The target is a PD-(D/E)XK nuclease family transposase.

Target sequence: MINSLQIKLHKGQLDELKDEPASLLSFLNVIFKPLSANYEQLKHALEREFRPEGSPEVTRLNFDRIKFDENTGQGSFRIVLDIDYAFGCEDLVTHKKNQTSEWTFIVDYKLLIINLYSSPFIDSRSTAEEF

Starting binder, a nanobody numbered sequentially along its chain: EVQLVESGGGLVQPGGSLTLSCAASGSTGLVNTMAWYRQAPGKKRELVAGITDVGIIKYMDSVKGRFTISRDNAKNSVYLQMNSLRAEDTAVYYCTALVIRLRDIKAFDYWGQGTLVTVSS

This is the structural model for those sequences.
């Protein structure tokens, strides 16, 4: 299942989006600043992705493996996250560290929007086998 | 292949109203953003309004309050209600769509052929 987010950008944020590692990381950290509405949307999407076990809560979130093609406006990143699970009405909490979630994004320069899609599994053999 | 079919253009007097329609057909992907651009003779093509599949909307400043964009996701159709039309709204209006191929998350832009709107007394 693909989770998706659409986040409005300011023109200044888009003008600073470059295919440079530090710039890409800074861009993601700005649009997903902790305690922001965007950050809460991302947390909820990740919690849905990890839902089958208990009541998940994301406790740490970092971006890495960030790629961006300035010509197409398309890129990807990995989220590395820690998750606490609360189960039922019990006081039992399970801690899972260094979980990962892979995301692809597409910038819409017309509407100044970044579209983000979680991609928990991509099988390149399936794409090749379409022939 | 996605095809965009515009309709609803025509001649209207100042202060009048028109509704433009555009349907995206042949899509095997997600029709993410649908939008209207316009181009008047001698002027640059400009965004009029756009709407995403989840309802995020943008208008250019000069049409805000007069134009309303809406969308029917089941039909992959977008509509532009144009009220209080002025002579400066005369242009060819183009429908455009951003379509996402979900298997590898690739984006493709499609454009319609355009529909003429003339506002003249």
């Amino acid at each position: 299942m693909i989770n998706s987010l659409q986040i409005k950008l300011h023109k200044g944020q888009l003008d600073e989006l470059k295919d440079e590692p530090a710039s890409l990381l800074s861009f993601l950290n700005v649009i997903f600043k902790p305690l922001s509405a965007n950050y809460e949307q991302l947390k909820h999407a990740l919690e849905r992705e990890f839902r089958p076990e208990g009541s998940p809560e994301v406790t740490r979130l970092n971006f890495d493996r960030i790629k961006f093609d300035e010509n197409t406006g398309q890129g990807s990143f990995r989220i590395v996250l820690d998750i606490d699970y609360a189960f039922g009405c019990e006081d039992l909490v399970t801690h899972k560290k260094n979980q990962t979630s892979e995301w692809t994004f597409i910038v819409d320069y017309k509407l100044l929007i970044i579209n983000l899609y979680s991609s928990p599994f991509i099988d390149s053999r399936s794409t090749a086998e379409e022939f | 292949e996605v095809q965009l079919v515009e309709s609803g253009g025509g001649l209207v007097q100042p202060g009048g109203s028109l509704t433009l329609s555009c349907a995206a057909s042949g899509s095997t992907g997600l029709v993410n953003t649908m939008a209207w651009y316009r181009q008047a003779p001698g002027k640059k093509r400009e965004l009029v309004a756009g709407i995403t599949d989840v309802g995020i909307i943008k208008y250019m400043d000069s049409v805000k309050g007069r134009f309303t964009i809406s969308r029917d996701n089941a039909k992959n159709s977008v509509y532009l209600q144009m009220n209080s039309l002025r002579a400066e709204d005369t242009a060819v209006y183009y429908c455009t769509a951003l379509v996402i191929r979900l298997r590898d998350i690739k984006a493709f832009d499609y454009w319609g052929q355009g529909t003429l709107v003339t506002v003249s007394s």

Every structure and outcome here is computed, and none comes from a measurement.

## Candidate 1

The binder's Ile100, in CDR3, rests against target Ile106 and Tyr117. Is I100Y bad news for predicted binding?

Prediction: Yes, very bad news. The binder can no longer be placed reliably, perhaps because tyrosine is too bulky or polar for this spot.

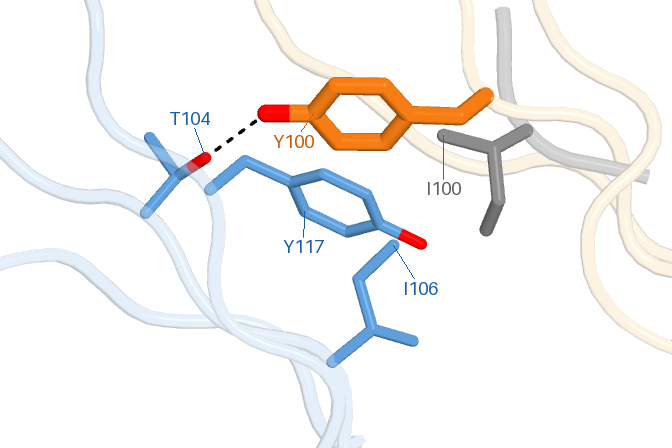
I100Y, with the old side chain gray, the new one orange, and target Thr104, Ile106 and Tyr117 blue. Each close-up shows one of several predicted models, with close polar atoms joined by dashes; a bond that most other predictions lack is treated as absent in the text.

## Candidate 2

Arg101 in CDR3 has no lasting contact with the target. Does R101P push modelled affinity up or down?

Prediction: Far down. No dependable binding position emerges. Proline restricts the backbone and may distort the loop that presents neighbouring contact residues.

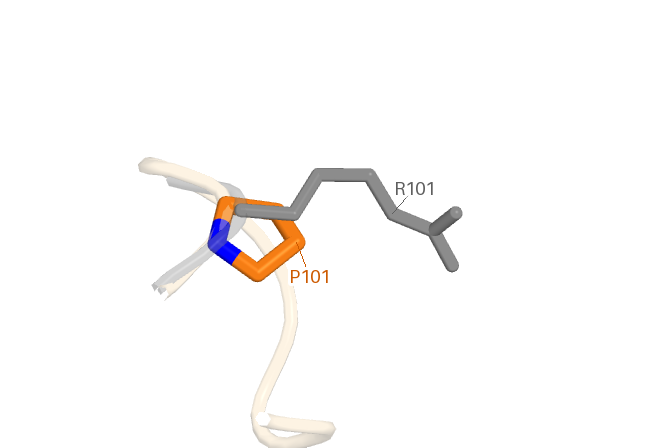
R101P overlaid on the earlier pose, with no target residue near enough to draw.

## Candidate 3

Binder Leu30 grazes target Tyr117, binder Asp53 hydrogen-bonds to target Gln6, and CDR3's Thr96 and Arg103 make no consistent contact. What is the expected binding outcome of L30R+D53W+T96L+R103T?

Prediction: A large reduction. The binder's placement becomes uncertain. Losing the aspartate's hydrogen bond could contribute, but no single replacement can be blamed.

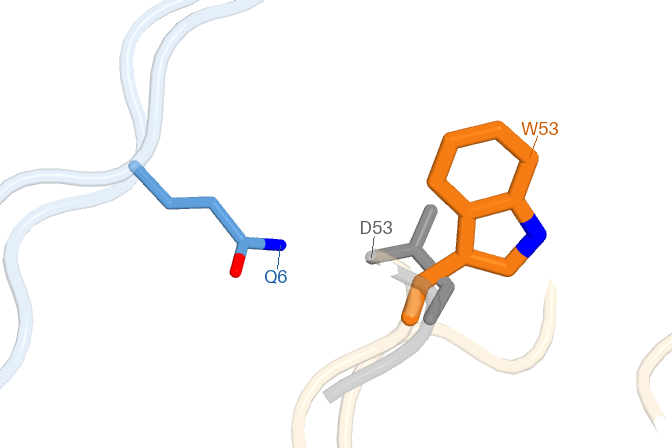
D53W overlaid on the earlier pose, beside target Gln6.

## Candidate 4

Thr52 in CDR2 both hydrogen-bonds to target Gln6 and presses against it. Does T52S strengthen the binder's modelled hold?

Prediction: Yes, it does, and this candidate replaces the starting design as the incumbent, the best so far. Serine keeps the hydrogen bond without the packing, while binder Thr33 gains packing against target Asp108. The hydroxyl seems to be the useful part, and dropping the methyl may let nearby residues settle closer.

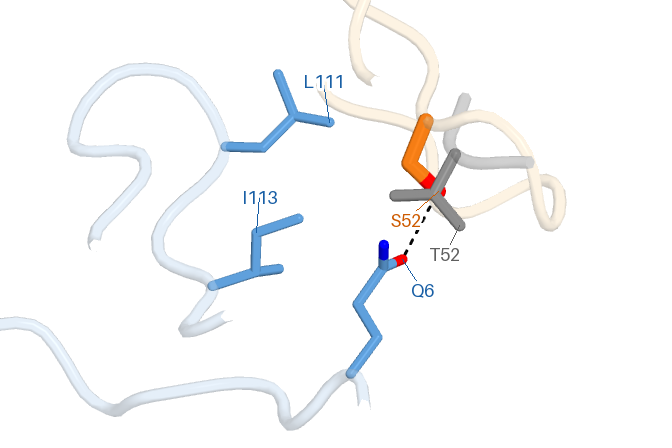
T52S with target Gln6, Leu111 and Ile113.

## Candidate 5

Thr33 in CDR1 hydrogen-bonds to target Asp108 and nestles against it and Leu111. Is T33F bad news for computed binding?

Prediction: Yes, by a wide margin. No convincing complex forms. Phenylalanine lacks the bonding hydroxyl, and its ring probably crowds the site.

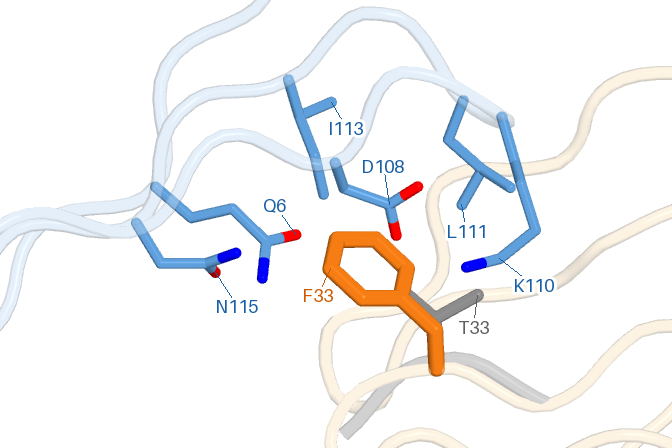
T33F overlaid on the earlier pose, among target residues including Asp108, Leu111 and Ile113.

## Candidate 6

Gly50 in CDR2 only brushes target Leu111. Which way does G50S move predicted affinity?

Prediction: Sharply down. The binder loses its well-defined placement, suggesting that even a small side chain is hard to accommodate here.

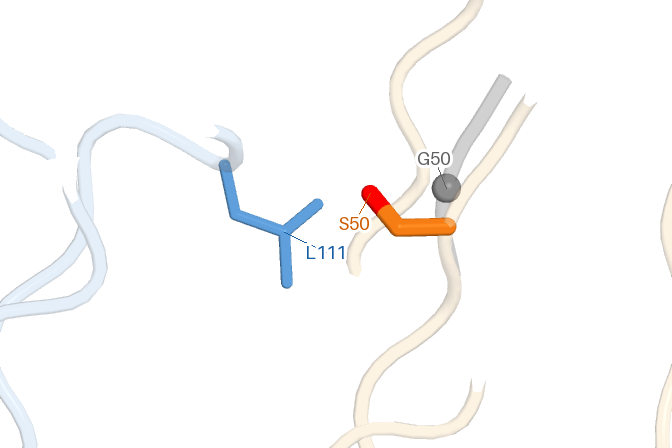
G50S beside target Leu111.

## Candidate 7

Arg103 in CDR3 has no regular partner on the target. What does R103W do to modelled binding?

Prediction: No meaningful shift, so the incumbent stays. Tryptophan merely skims target Pro120, apparently burying too little of its ring to help.

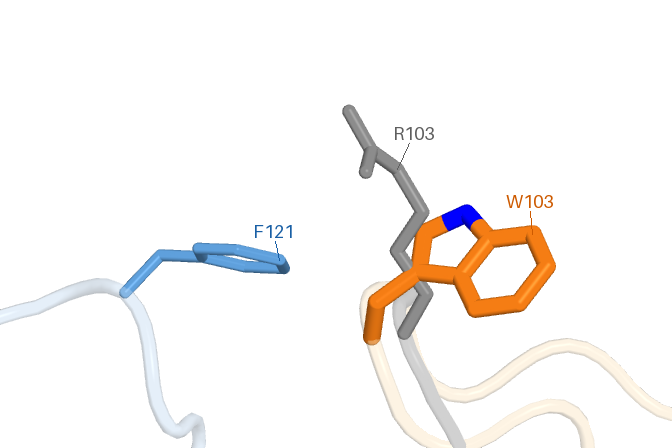
R103W with target Phe121.

## Candidate 8

Ile105 in CDR3 lies against target Thr104 and Tyr117. Is I105M expected to tighten the binder's grip?

Prediction: No, binding gets weaker. Methionine keeps target Tyr117 but trades Thr104 for Ile2, while binder Leu30 settles against that tyrosine. In this setting, the flexible chain may fit less snugly than isoleucine.

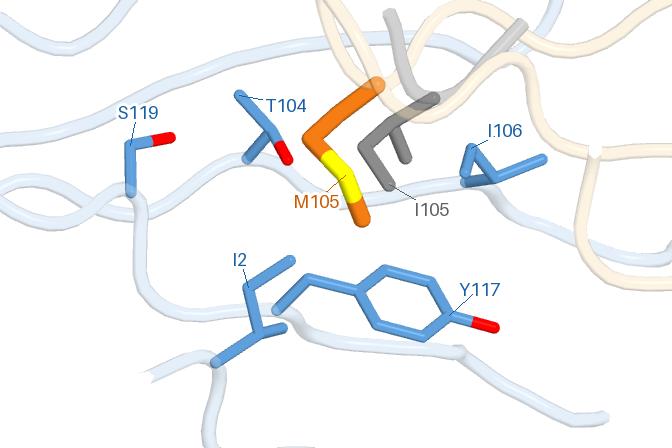
I105M with target Ile2, Thr104, Ile106, Tyr117 and Ser119.

## Candidate 9

The incumbent still has Ile105 against target Thr104 and Tyr117. Does I105P spell trouble for predicted binding?

Prediction: Yes, serious trouble. There is no trustworthy binding arrangement. Proline shortens the side chain's reach and constrains the backbone, either of which could disrupt the fit.

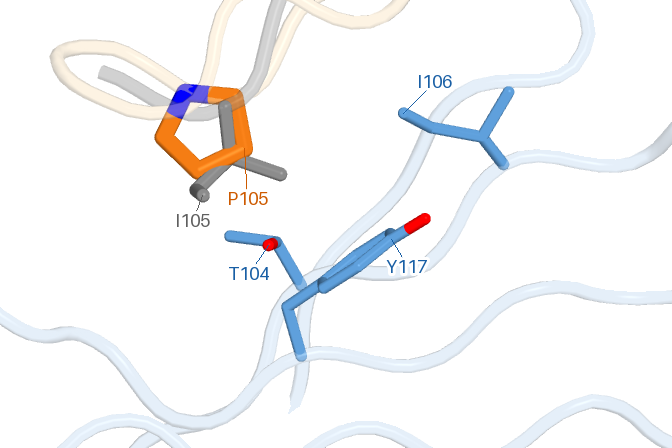
I105P with target Thr104, Ile106 and Tyr117.

## Candidate 10

Leucine matches the size of binder Ile105, which contacts target Thr104 and Tyr117. Does I105L raise or lower computed affinity?

Prediction: It lowers it. Of those two target contacts, only Tyr117 survives. Leucine branches farther from the backbone, so shape seems to matter as well as hydrophobicity.

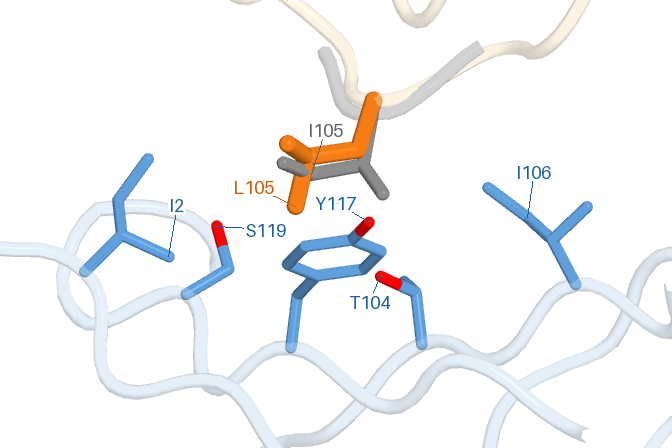
I105L with target Ile2, Thr104, Ile106, Tyr117 and Ser119.

## Candidate 11

Binder Asn32 and Thr33 hydrogen-bond to target Asn115 and Asp108, respectively. In CDR3, Ile105 meets target Thr104 and Tyr117, and Lys106 grazes target Gln74. What is the modelled outcome of N32H+T33M+I105L+K106N?

Prediction: A large reduction in binding. The binder finds no clear seat. I105L is unfavorable alone, and disturbing the CDR1 hydrogen bonds may add to the damage.

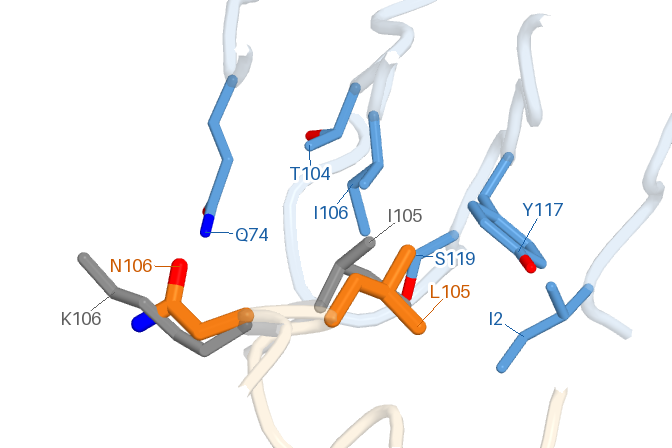
I105L+K106N overlaid on the earlier pose, near target residues including Gln74, Thr104 and Tyr117.

## Candidate 12

Leu30 in CDR1 makes only glancing contact with target Tyr117. Does L30K strengthen the predicted hold?

Prediction: Yes, and the incumbent now carries T52S+L30K. Lysine has no persistent target partner, so the contacts do not explain the gain.

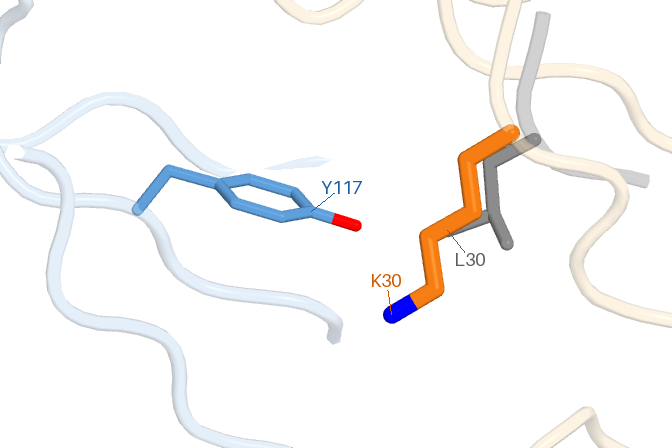
L30K with target Tyr117.

## Candidate 13

Asp109 in CDR3 forms a salt bridge with target Lys110. Is D109V bad news for modelled binding?

Prediction: Yes, it is bad news. Valine makes no stable contact with the target, and the missing charge pair is the likely cost.

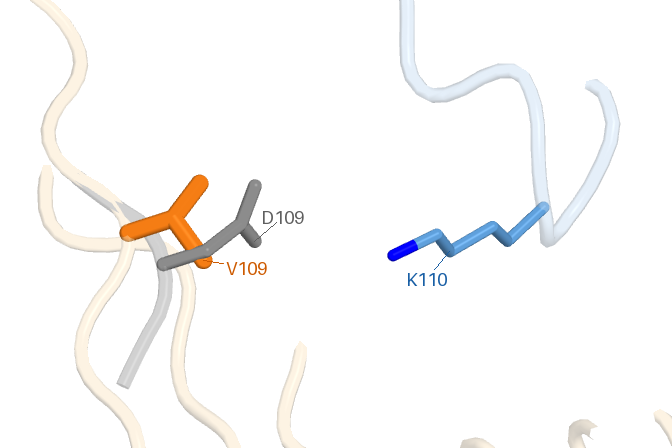
D109V with target Lys110.

## Candidate 14

Binder Thr33 hydrogen-bonds to target Asp108 and lies against it and Leu111, while CDR2's Val54 brushes target Gln6. In CDR3, Leu98 meets target Asp108, and Ile105 now rests on target Thr104, Ile106 and Tyr117. Does T33S+V54Q+L98F+I105M push expected affinity up or down?

Prediction: Up, making this the incumbent. Binder Ser33 keeps the hydrogen bond but sheds the packing, Gln54 leans on target Gln6, and Phe98 covers target Ile106 and Asp108. Binder Met105 lies across target Thr104, Phe105, Ile106 and Tyr117, and makes a backbone hydrogen bond with target Gln74.

The whole binder shifts. Its Asn32 switches its hydrogen bond from target Asn115 to Tyr117, its Ile100 gains target Asn115, and its Leu47 leaves target Lys110. Fuller coverage around target Ile106 may explain the gain, though no replacement can be credited individually. Since I105M alone fares worse, its value probably depends on its surroundings.

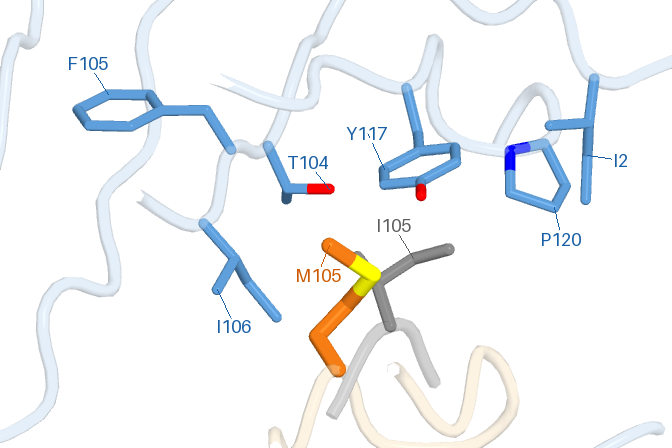
I105M with target Ile2, Thr104, Phe105, Ile106, Tyr117 and Pro120.

## Candidate 15

Binder Asn32 and Asp53 hydrogen-bond to target Tyr117 and Gln6, respectively, and binder Gly50 skims target Leu111. Binder Met105 bonds to target Gln74 and covers the patch around Ile106. What is the computed binding outcome of N32R+G50N+D53T+M105V?

Prediction: A large reduction, so the incumbent stands. No credible docking arrangement remains. G50S makes crowding at position 50 a suspect, but these replacements cannot be separated.

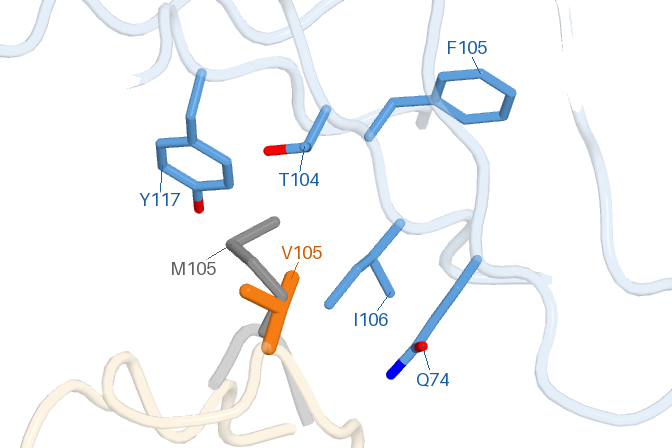
M105V overlaid on the earlier pose, with target Gln74, Thr104, Phe105, Ile106 and Tyr117.

## What the predictions favor

The best design is candidate 14, carrying L30K+T33S+T52S+V54Q+L98F+I105M. It is predicted to be far better than the start, with moderate confidence in its interface.

Final sequence: EVQLVESGGGLVQPGGSLTLSCAASGSTGKVNSMAWYRQAPGKKRELVAGISDQGIIKYMDSVKGRFTISRDNAKNSVYLQMNSLRAEDTAVYYCTAFVIRLRDMKAFDYWGQGTLVTVSS

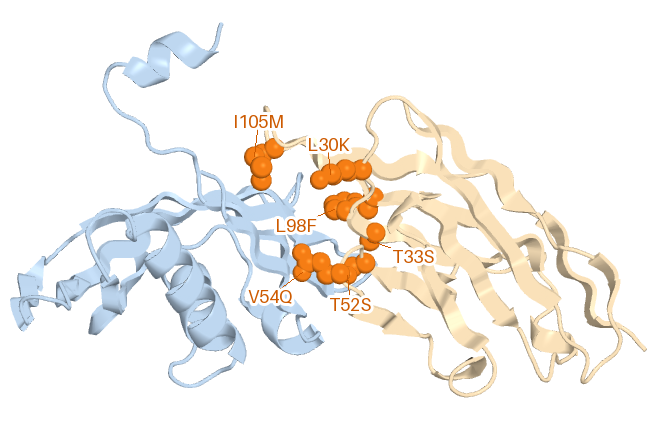
The final complex, with the target pale blue, the binder pale orange and the changed side chains as orange spheres.

The predictions favor a binder that covers the target's strands with well-fitted hydrophobic side chains. Binder Phe98, Ile100, Leu102, Met105 and Ala107 share the patch around target Ile106 and Tyr117, while binder Ile56 lies on target Gln6, Lys8 and Ile113.

Polar partners complete the fit. Small hydroxyl side chains suit binder positions 33 and 52, bonding to target Asp108 and Gln6, respectively. Binder Asp53 and Gln54 also engage that glutamine, and binder Asn32 bonds to target Tyr117. At the target's loop, Lys110 favors an acidic partner at binder position 109, supported by binder Thr96 and Tyr37, while target Leu111 meets binder Lys58.

The predictions argue against proline at binder positions 101 and 105, tyrosine at 100, phenylalanine at 33, enlarging Gly50 and removing the charge at 109. At position 105, isoleucine beats every single replacement tried, and methionine is favored only as part of the combination that shifts the pose.